Tuning a nanobody against a Sporocytophaga DUF2383 protein

The target, a DUF2383 domain-containing protein from Sporocytophaga: MKNKAVNSVNALNEILSSRQEAYRKAFSLTLARPVHELMHNHFRKSLILKEELNKIQGSTNIEDRFEISFSKNIWSDLGSAIENGGINKEQTVFDAFVQAEEGTIEDIAEIIENSPDADENSKAVLLRIKKEVSDDLKEIKSLWISE

The starting nanobody: QVQLQESGGGLVQAGGSLRLSCAASGSISSIFISGWYRQAPGKEREFVAGISLGVNANYADSVKGRFTISRDNAKNTVYLQMNSLKPEDTAVYYCAVQTRYGGRSRKLLEEYVSYWGQGTQVTVSS

A model of the two together, with the target as the first chain:
Amino acid sequence: MKNKAVNSVNALNEILSSRQEAYRKAFSLTLARPVHELMHNHFRKSLILKEELNKIQGSTNIEDRFEISFSKNIWSDLGSAIENGGINKEQTVFDAFVQAEEGTIEDIAEIIENSPDADENSKAVLLRIKKEVSDDLKEIKSLWISE
Amino acid sequence: QVQLQESGGGLVQAGGSLRLSCAASGSISSIFISGWYRQAPGKEREFVAGISLGVNANYADSVKGRFTISRDNAKNTVYLQMNSLKPEDTAVYYCAVQTRYGGRSRKLLEEYVSYWGQGTQVTVSS
């Protein structure tokens, strides 16, 4: 019987799903209008990024990584904390989403670094997704700094 | 600047219970992981329990089933309910918080602790 390797594309899809869900749960928070609009935009960006990722589903040489579930778990914890009323202050919301996005970027970078034999199309898609998440992180930080 | 104030330590007989509290004050908007370490005389400080965002708890094997960690987010207070105490649980218990995740982990990791409490003594007599 052949053990099935953990597929990093499927793991990243799970990360993006947990990200999408955390942003959706944030709709219920009482936040300043620009922060609320940002949450809606990043929710939609998660769906778009999952669609991009679906373009490289299947036969790719994307290697498993040592621990790819880190940011999925962070997003899941964040979503649960919002649901349970454990995160309700704007500063805490900001810091939580920043750290979850940073973790997502790190996980994508890890996938890319550990997949030297991935085809060029798969690498390009992963780099594009990483850039889009990095841009989303910049938006969060820019909005907070402009207070 | 975060200040941590522990309470609830003391002397208890084996089989007994104690509840430790750690209240955070100061600039406390971003405490992501809270938990407890302990240090018995002549031993290295060791992890006891941690909780991420008040929703994901983990424990050292030696305390699983006997200790429960929880967090009251409104009070910025983390609790450690210690039941079925043994003499081996005798130690100074230190509250610890992380304001960022570190080591790509949800767990309380000593090298990433941002603030420590001063410690509270727990003594379990035979």

The site is a largely helical surface, where the target's Phe70, Ile74 and Ala81 lie among polar residues such as Asp77, Thr92, Asp95 and Gln99. All three binder CDR loops reach it. Numbering runs sequentially along each chain, without an antibody scheme. Every structure and outcome here is computed, and no affinity is measured. Each round is compared with the reference, the best design so far.

Problem: In CDR3, Arg104 touches target Phe70 and forms salt bridges with Glu106 and Asp107, though it lies near Arg65. Binder Arg106 meets target Asn73 and Ile74 and pairs with Asp77. What does R104T+R106E do?

Solution: It is predicted to be very harmful, leaving no reliable placement. Removing positive charges and adding a negative one probably suits this acidic surface poorly.

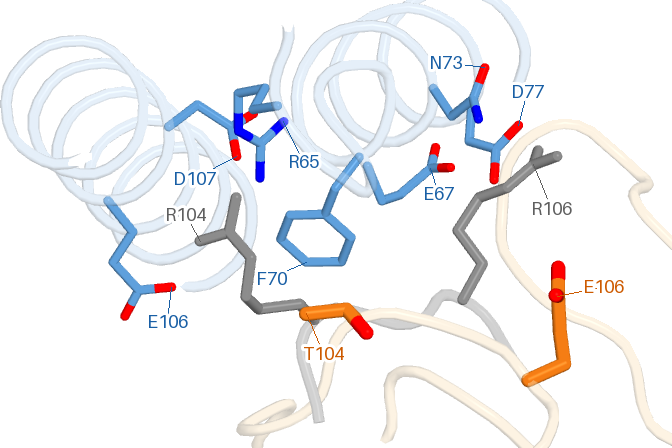
R104T+R106E laid onto the earlier pose near target Phe70, Asp77, Glu106 and Asp107, with old side chains gray, new ones orange and target residues blue. The close-ups each come from a single predicted structure, whose polar contacts are dashed; the description keeps to bonds found in a majority of the models.

Problem: Ser30 in CDR1 hydrogen-bonds to target Asp95, while Ala57 in CDR2 has no lasting contact. How does S30D+A57T fare?

Solution: The variant is expected to be a stronger binder and becomes the reference. The contacts do not explain why: Asp30 trades the hydrogen bond for a like charge nearby, and Thr57 stays off the target.

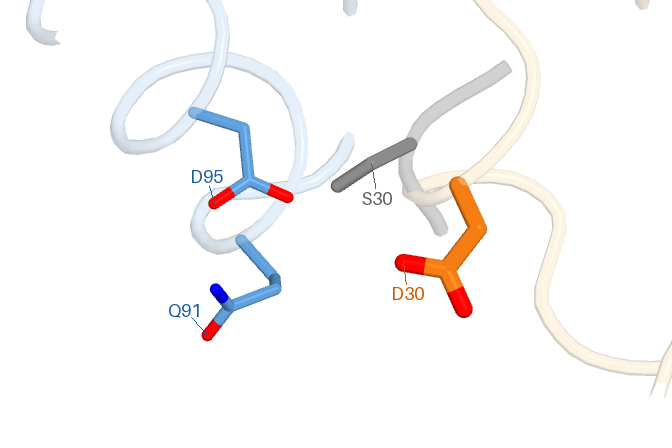
S30D beside target Gln91 and Asp95.

Problem: Phe32 in CDR1 rests on target Asp95, Ala96 and Gln99. Tyr101 in CDR3 lies against target Phe70, Ile74 and Gln99, bonding to the last through the backbone. What follows from F32L+Y101F?

Solution: A much weaker binder is expected. Phe101 keeps those contacts, and the binder's framework Asn73 gains a bond to target Gly85's backbone, but Leu32 only grazes the surface. Losing the broad ring at 32 may be the cost, though the missing hydroxyl at 101 could also matter.

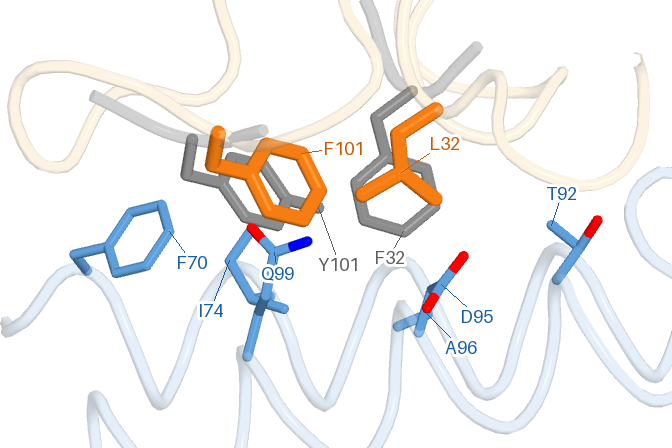
F32L+Y101F among target Phe70, Ile74, Asp95, Ala96 and Gln99.

Problem: Asn56 in CDR2 brushes target Asp77, and binder Arg104 pairs with target Glu106, Asp107 and Glu110. What about N56K+R104N?

Solution: The pair is predicted to be very harmful. The binder shifts, with Lys56 skimming target Ser76, Asp77 and Ser80, and Asn104 skimming Phe70 and Asn73. The lost salt bridges may have helped hold the pose.

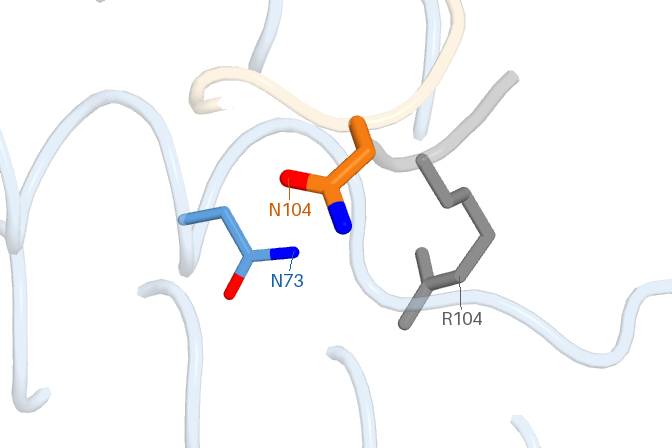
R104N near target Asn73, with the old binder laid onto the new pose.

Problem: Ser29 in CDR1 touches target Gln91 and Thr92, with a backbone hydrogen bond to the latter. Binder Tyr101 covers target Phe70 and Ile74. How does S29T+Y101V compare?

Solution: It is expected to bind far more weakly, and no dependable complex emerges. Valine is probably too short to replace the ring, although Thr29 may contribute.

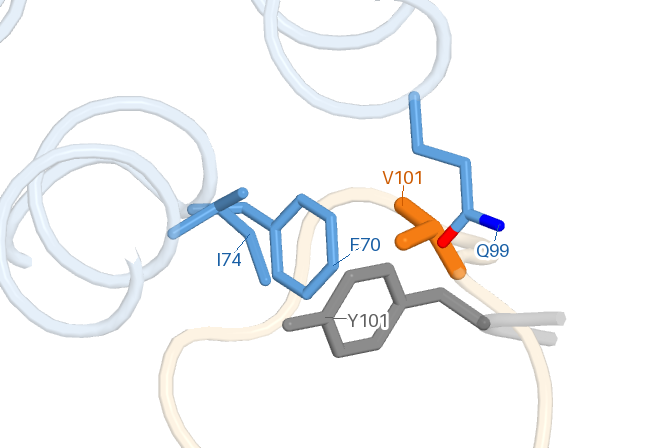
Y101V by target Phe70, Ile74 and Gln99.

Problem: Arg100 in CDR3 leans on target Gln99 and forms a salt bridge with Glu102. Its neighbor Tyr101 also holds Gln99. What does R100Y+Y101F bring?

Solution: The swaps are predicted to be very harmful, and the pose becomes uncertain. Phe101 kept its contacts earlier, which casts suspicion on the lost charge at 100, but both Phe101 variants fare badly.

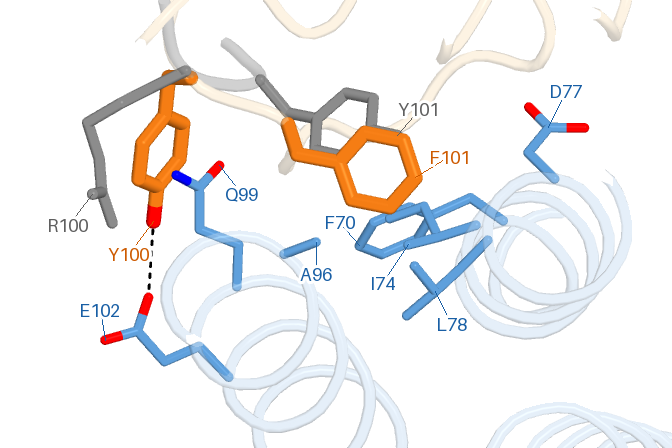
R100Y+Y101F near target Phe70, Ile74, Gln99 and Glu102.

Problem: Binder Ser29 sits against target Gln91 and Thr92, and Leu53 in CDR2 against Asp77. What happens with S29H+L53Y?

Solution: This is expected to be a much weaker binder. His29 keeps only Gln91, Tyr53 reaches target Ile87 and Thr92 instead of Asp77, and binder Asn73 leaves target Gly86. The larger rings may disturb the fit.

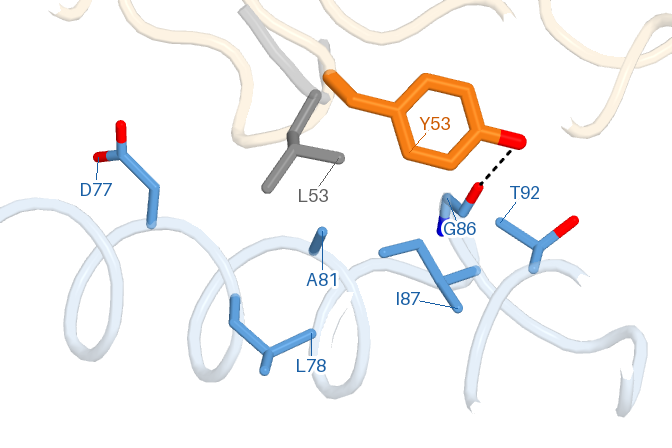
L53Y among target Asp77, Ala81, Ile87 and Thr92.

Problem: Binder Phe32 spans target Asp95, Ala96 and Gln99, while binder Arg100 pairs with Glu102. Where does F32H+R100H lead?

Solution: It is predicted to be very harmful. His32 hydrogen-bonds to Gln99 but loses the packing, and His100 hardly reaches Gln99. Polar and mostly uncharged, histidine seems a poor substitute for a greasy ring or a long cation.

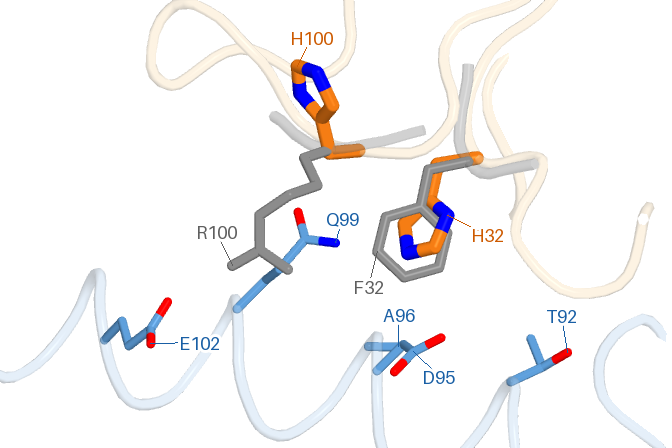
F32H+R100H near target Asp95, Ala96, Gln99 and Glu102.

Problem: Binder Leu53 contacts target Asp77, and binder Tyr101 contacts Phe70, Ile74 and Gln99. What is the effect of L53A+Y101L?

Solution: A far weaker binder is expected, with no trustworthy placement. Both side chains shrink, so lost packing is a plausible cause.

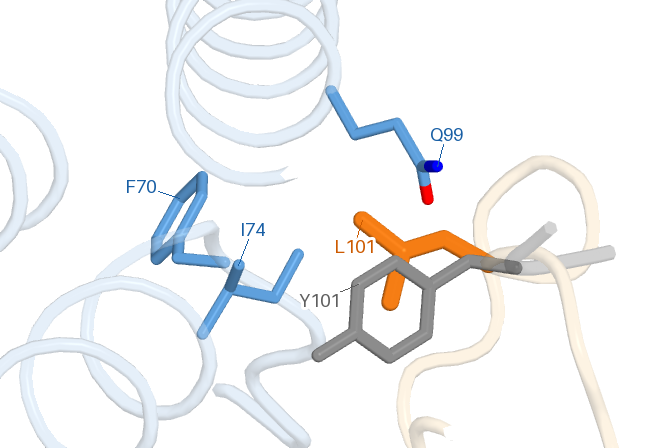
Y101L by target Phe70, Ile74 and Gln99.

Problem: Binder Asn56 lightly touches target Asp77, as Ser105 in CDR3 does Phe70. How does N56Y+S105F turn out?

Solution: It is predicted to be very harmful, and the complex cannot be placed with confidence. One or both positions may lack room for a ring.

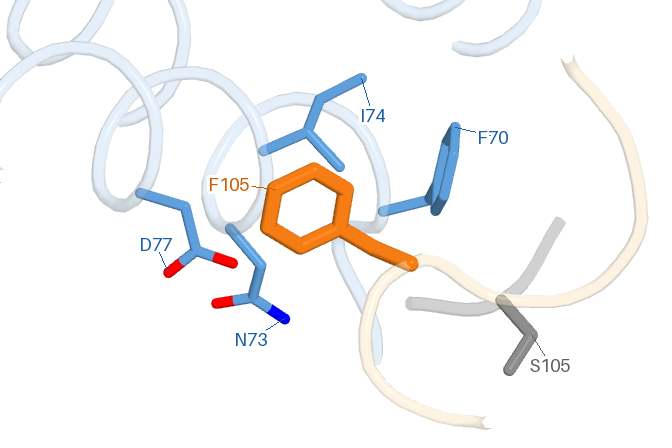
S105F laid onto the earlier pose near target Phe70, Asn73, Ile74 and Asp77.

Problem: Binder Ser29 bonds to target Thr92, and binder Tyr101 to Gln99, both through the backbone. What comes of S29N+Y101N?

Solution: Binding is expected to be much weaker, without a credible pose. Small, polar Asn101 would cover target Phe70 and Ile74 poorly, though Asn29 may share the blame.

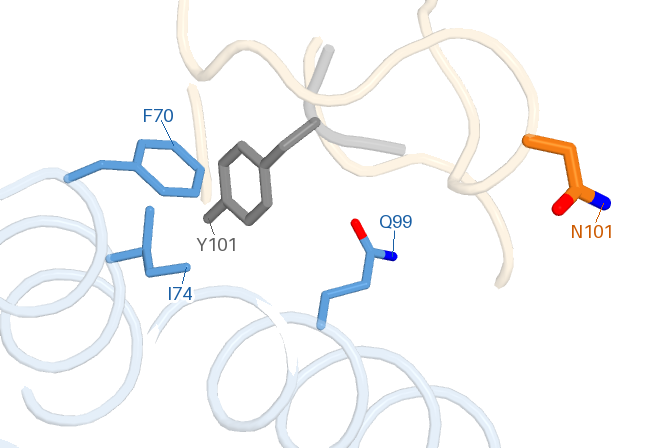
Y101N laid onto the earlier pose by target Phe70, Ile74 and Gln99.

Problem: Ser52 in CDR2 just reaches target Asp77, and Lys107 in CDR3 has no steady partner. What does S52T+K107E do?

Solution: The pair is predicted to be helpful and is carried into the reference. Thr52 presses against Asp77 and hydrogen-bonds to it, perhaps because its branch steadies the hydroxyl. Glu107 makes no lasting contact but could act indirectly. Binder Asp30 gains a salt bridge to target Lys89 and a bond to Thr92. Meanwhile, binder Ser29, Phe32 and Asn73 release target Thr92, Gln99 and Gly86, respectively.

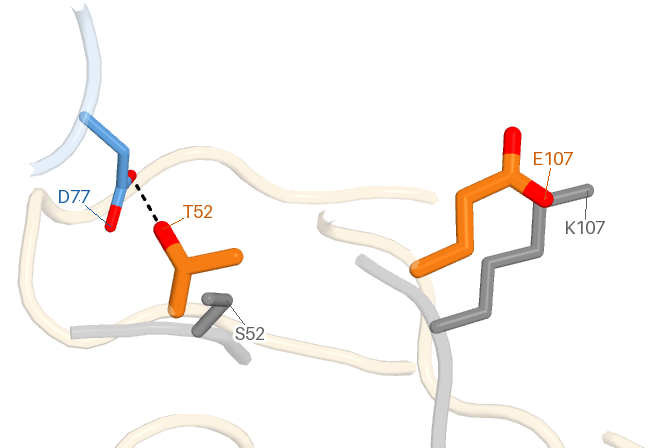
S52T+K107E, with target Asp77.

Problem: Binder Ser29 is now free of the target, while Asp30 engages target Lys89 and Thr92 close to Asp95. What about S29P+D30S?

Solution: The change is predicted to be harmless but no advance, so the reference stays. Pro29 grazes Lys89, and Ser30 bonds to Thr92 and Asp95. Binder Ile28 gains a backbone bond to Lys89 and Phe32 regains target Gln99, while binder Arg106 loses a bond to target Asn73. Gains and losses may cancel.

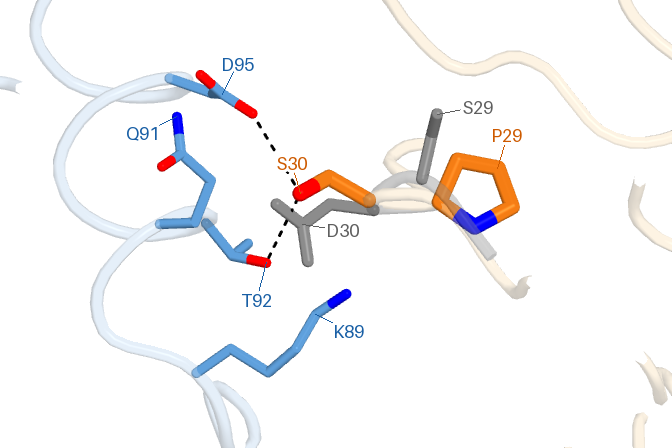
S29P+D30S near target Lys89, Gln91, Thr92 and Asp95.

Problem: Binder Leu53 now rests on target Ala81 and Ile87, and binder Ser105 brushes Ile74. How does L53I+S105P fare?

Solution: It is expected to be a stronger binder and takes over as the reference. Ile53 meets target Ala81 and Gly86, and Pro105 nestles against target Phe70, Asn73 and Ile74. Proline may add compact nonpolar contact and stiffen the loop, though neither swap is tested alone. The gain comes despite binder Asp30 losing target Lys89, and binder Arg104 losing contacts with Glu106 and Asp107.

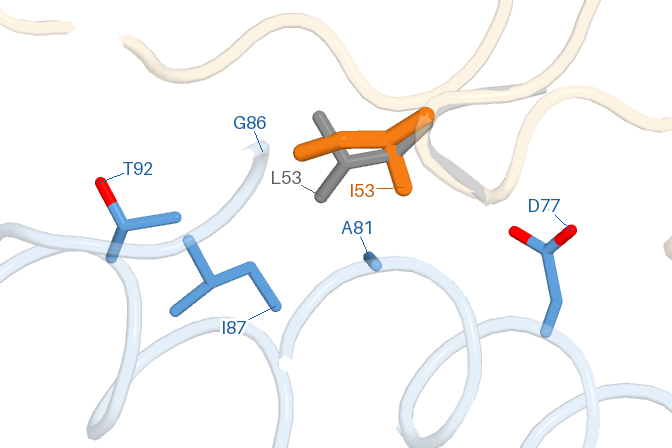
L53I among target Asp77, Ala81, Gly86 and Ile87.

Problem: Gly102 and Gly103 in CDR3 both skim target Phe70. What results from G102A+G103R?

Solution: The pair is predicted to be harmful and is dropped. Ala102 still only skims Phe70, while Arg103 lies against it and pairs with target Asp107. These added contacts do not explain the loss; the loop may need glycine's backbone freedom.

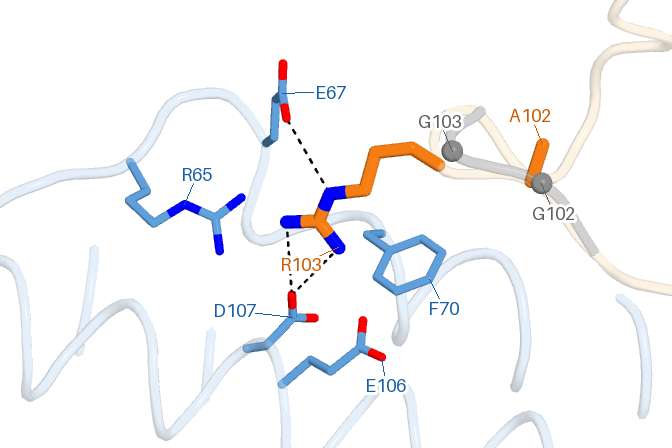
G102A+G103R near target Phe70, Glu106 and Asp107.

The best design carries S30D+S52T+L53I+A57T+S105P+K107E. It has a confidently modelled interface and is expected to be a much stronger binder than the start.

Its sequence: QVQLQESGGGLVQAGGSLRLSCAASGSISDIFISGWYRQAPGKEREFVAGITIGVNTNYADSVKGRFTISRDNAKNTVYLQMNSLKPEDTAVYYCAVQTRYGGRPRELLEEYVSYWGQGTQVTVSS

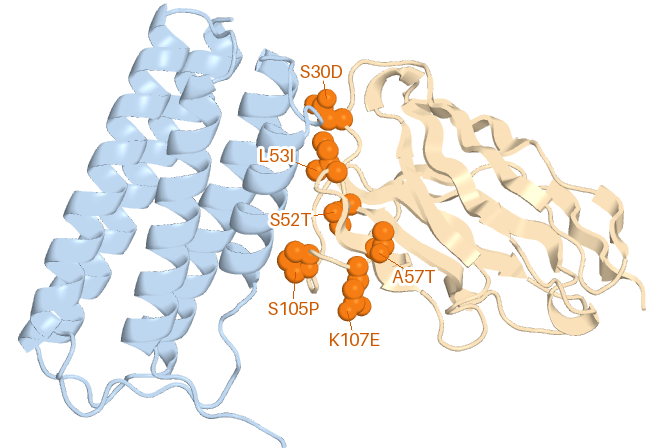
The final complex, with the target pale blue, the binder pale orange and side chains that differ from the start as orange spheres.

Because every round pairs swaps, the lessons about single positions are inferences. The predictions favor covering the target's Phe70 and Ile74 region with compact Pro105 and aromatic Tyr101, which in the final model touches Ile74 and bonds to Asp77 and Gln99. Target Asp77 also takes hydrogen bonds from binder Thr52, Asn56 and the Gly54 backbone, so small polar groups suit that spot.

Around this center, the predictions favor positively charged Arg100 opposite target Glu102, Phe32's ring over Asp95 and Ala96, and aliphatic Ile53 against Ala81 and Gly86. Binder position 30 bonds to target Thr92 as either aspartate or serine.

They argue against replacing Tyr101, Phe32 or Arg100, placing rings at 53, 56 or 105, and giving up the glycines at 102 and 103. Binder Arg104 and Arg106 also seem worth keeping, although their salt bridges fade in the final model.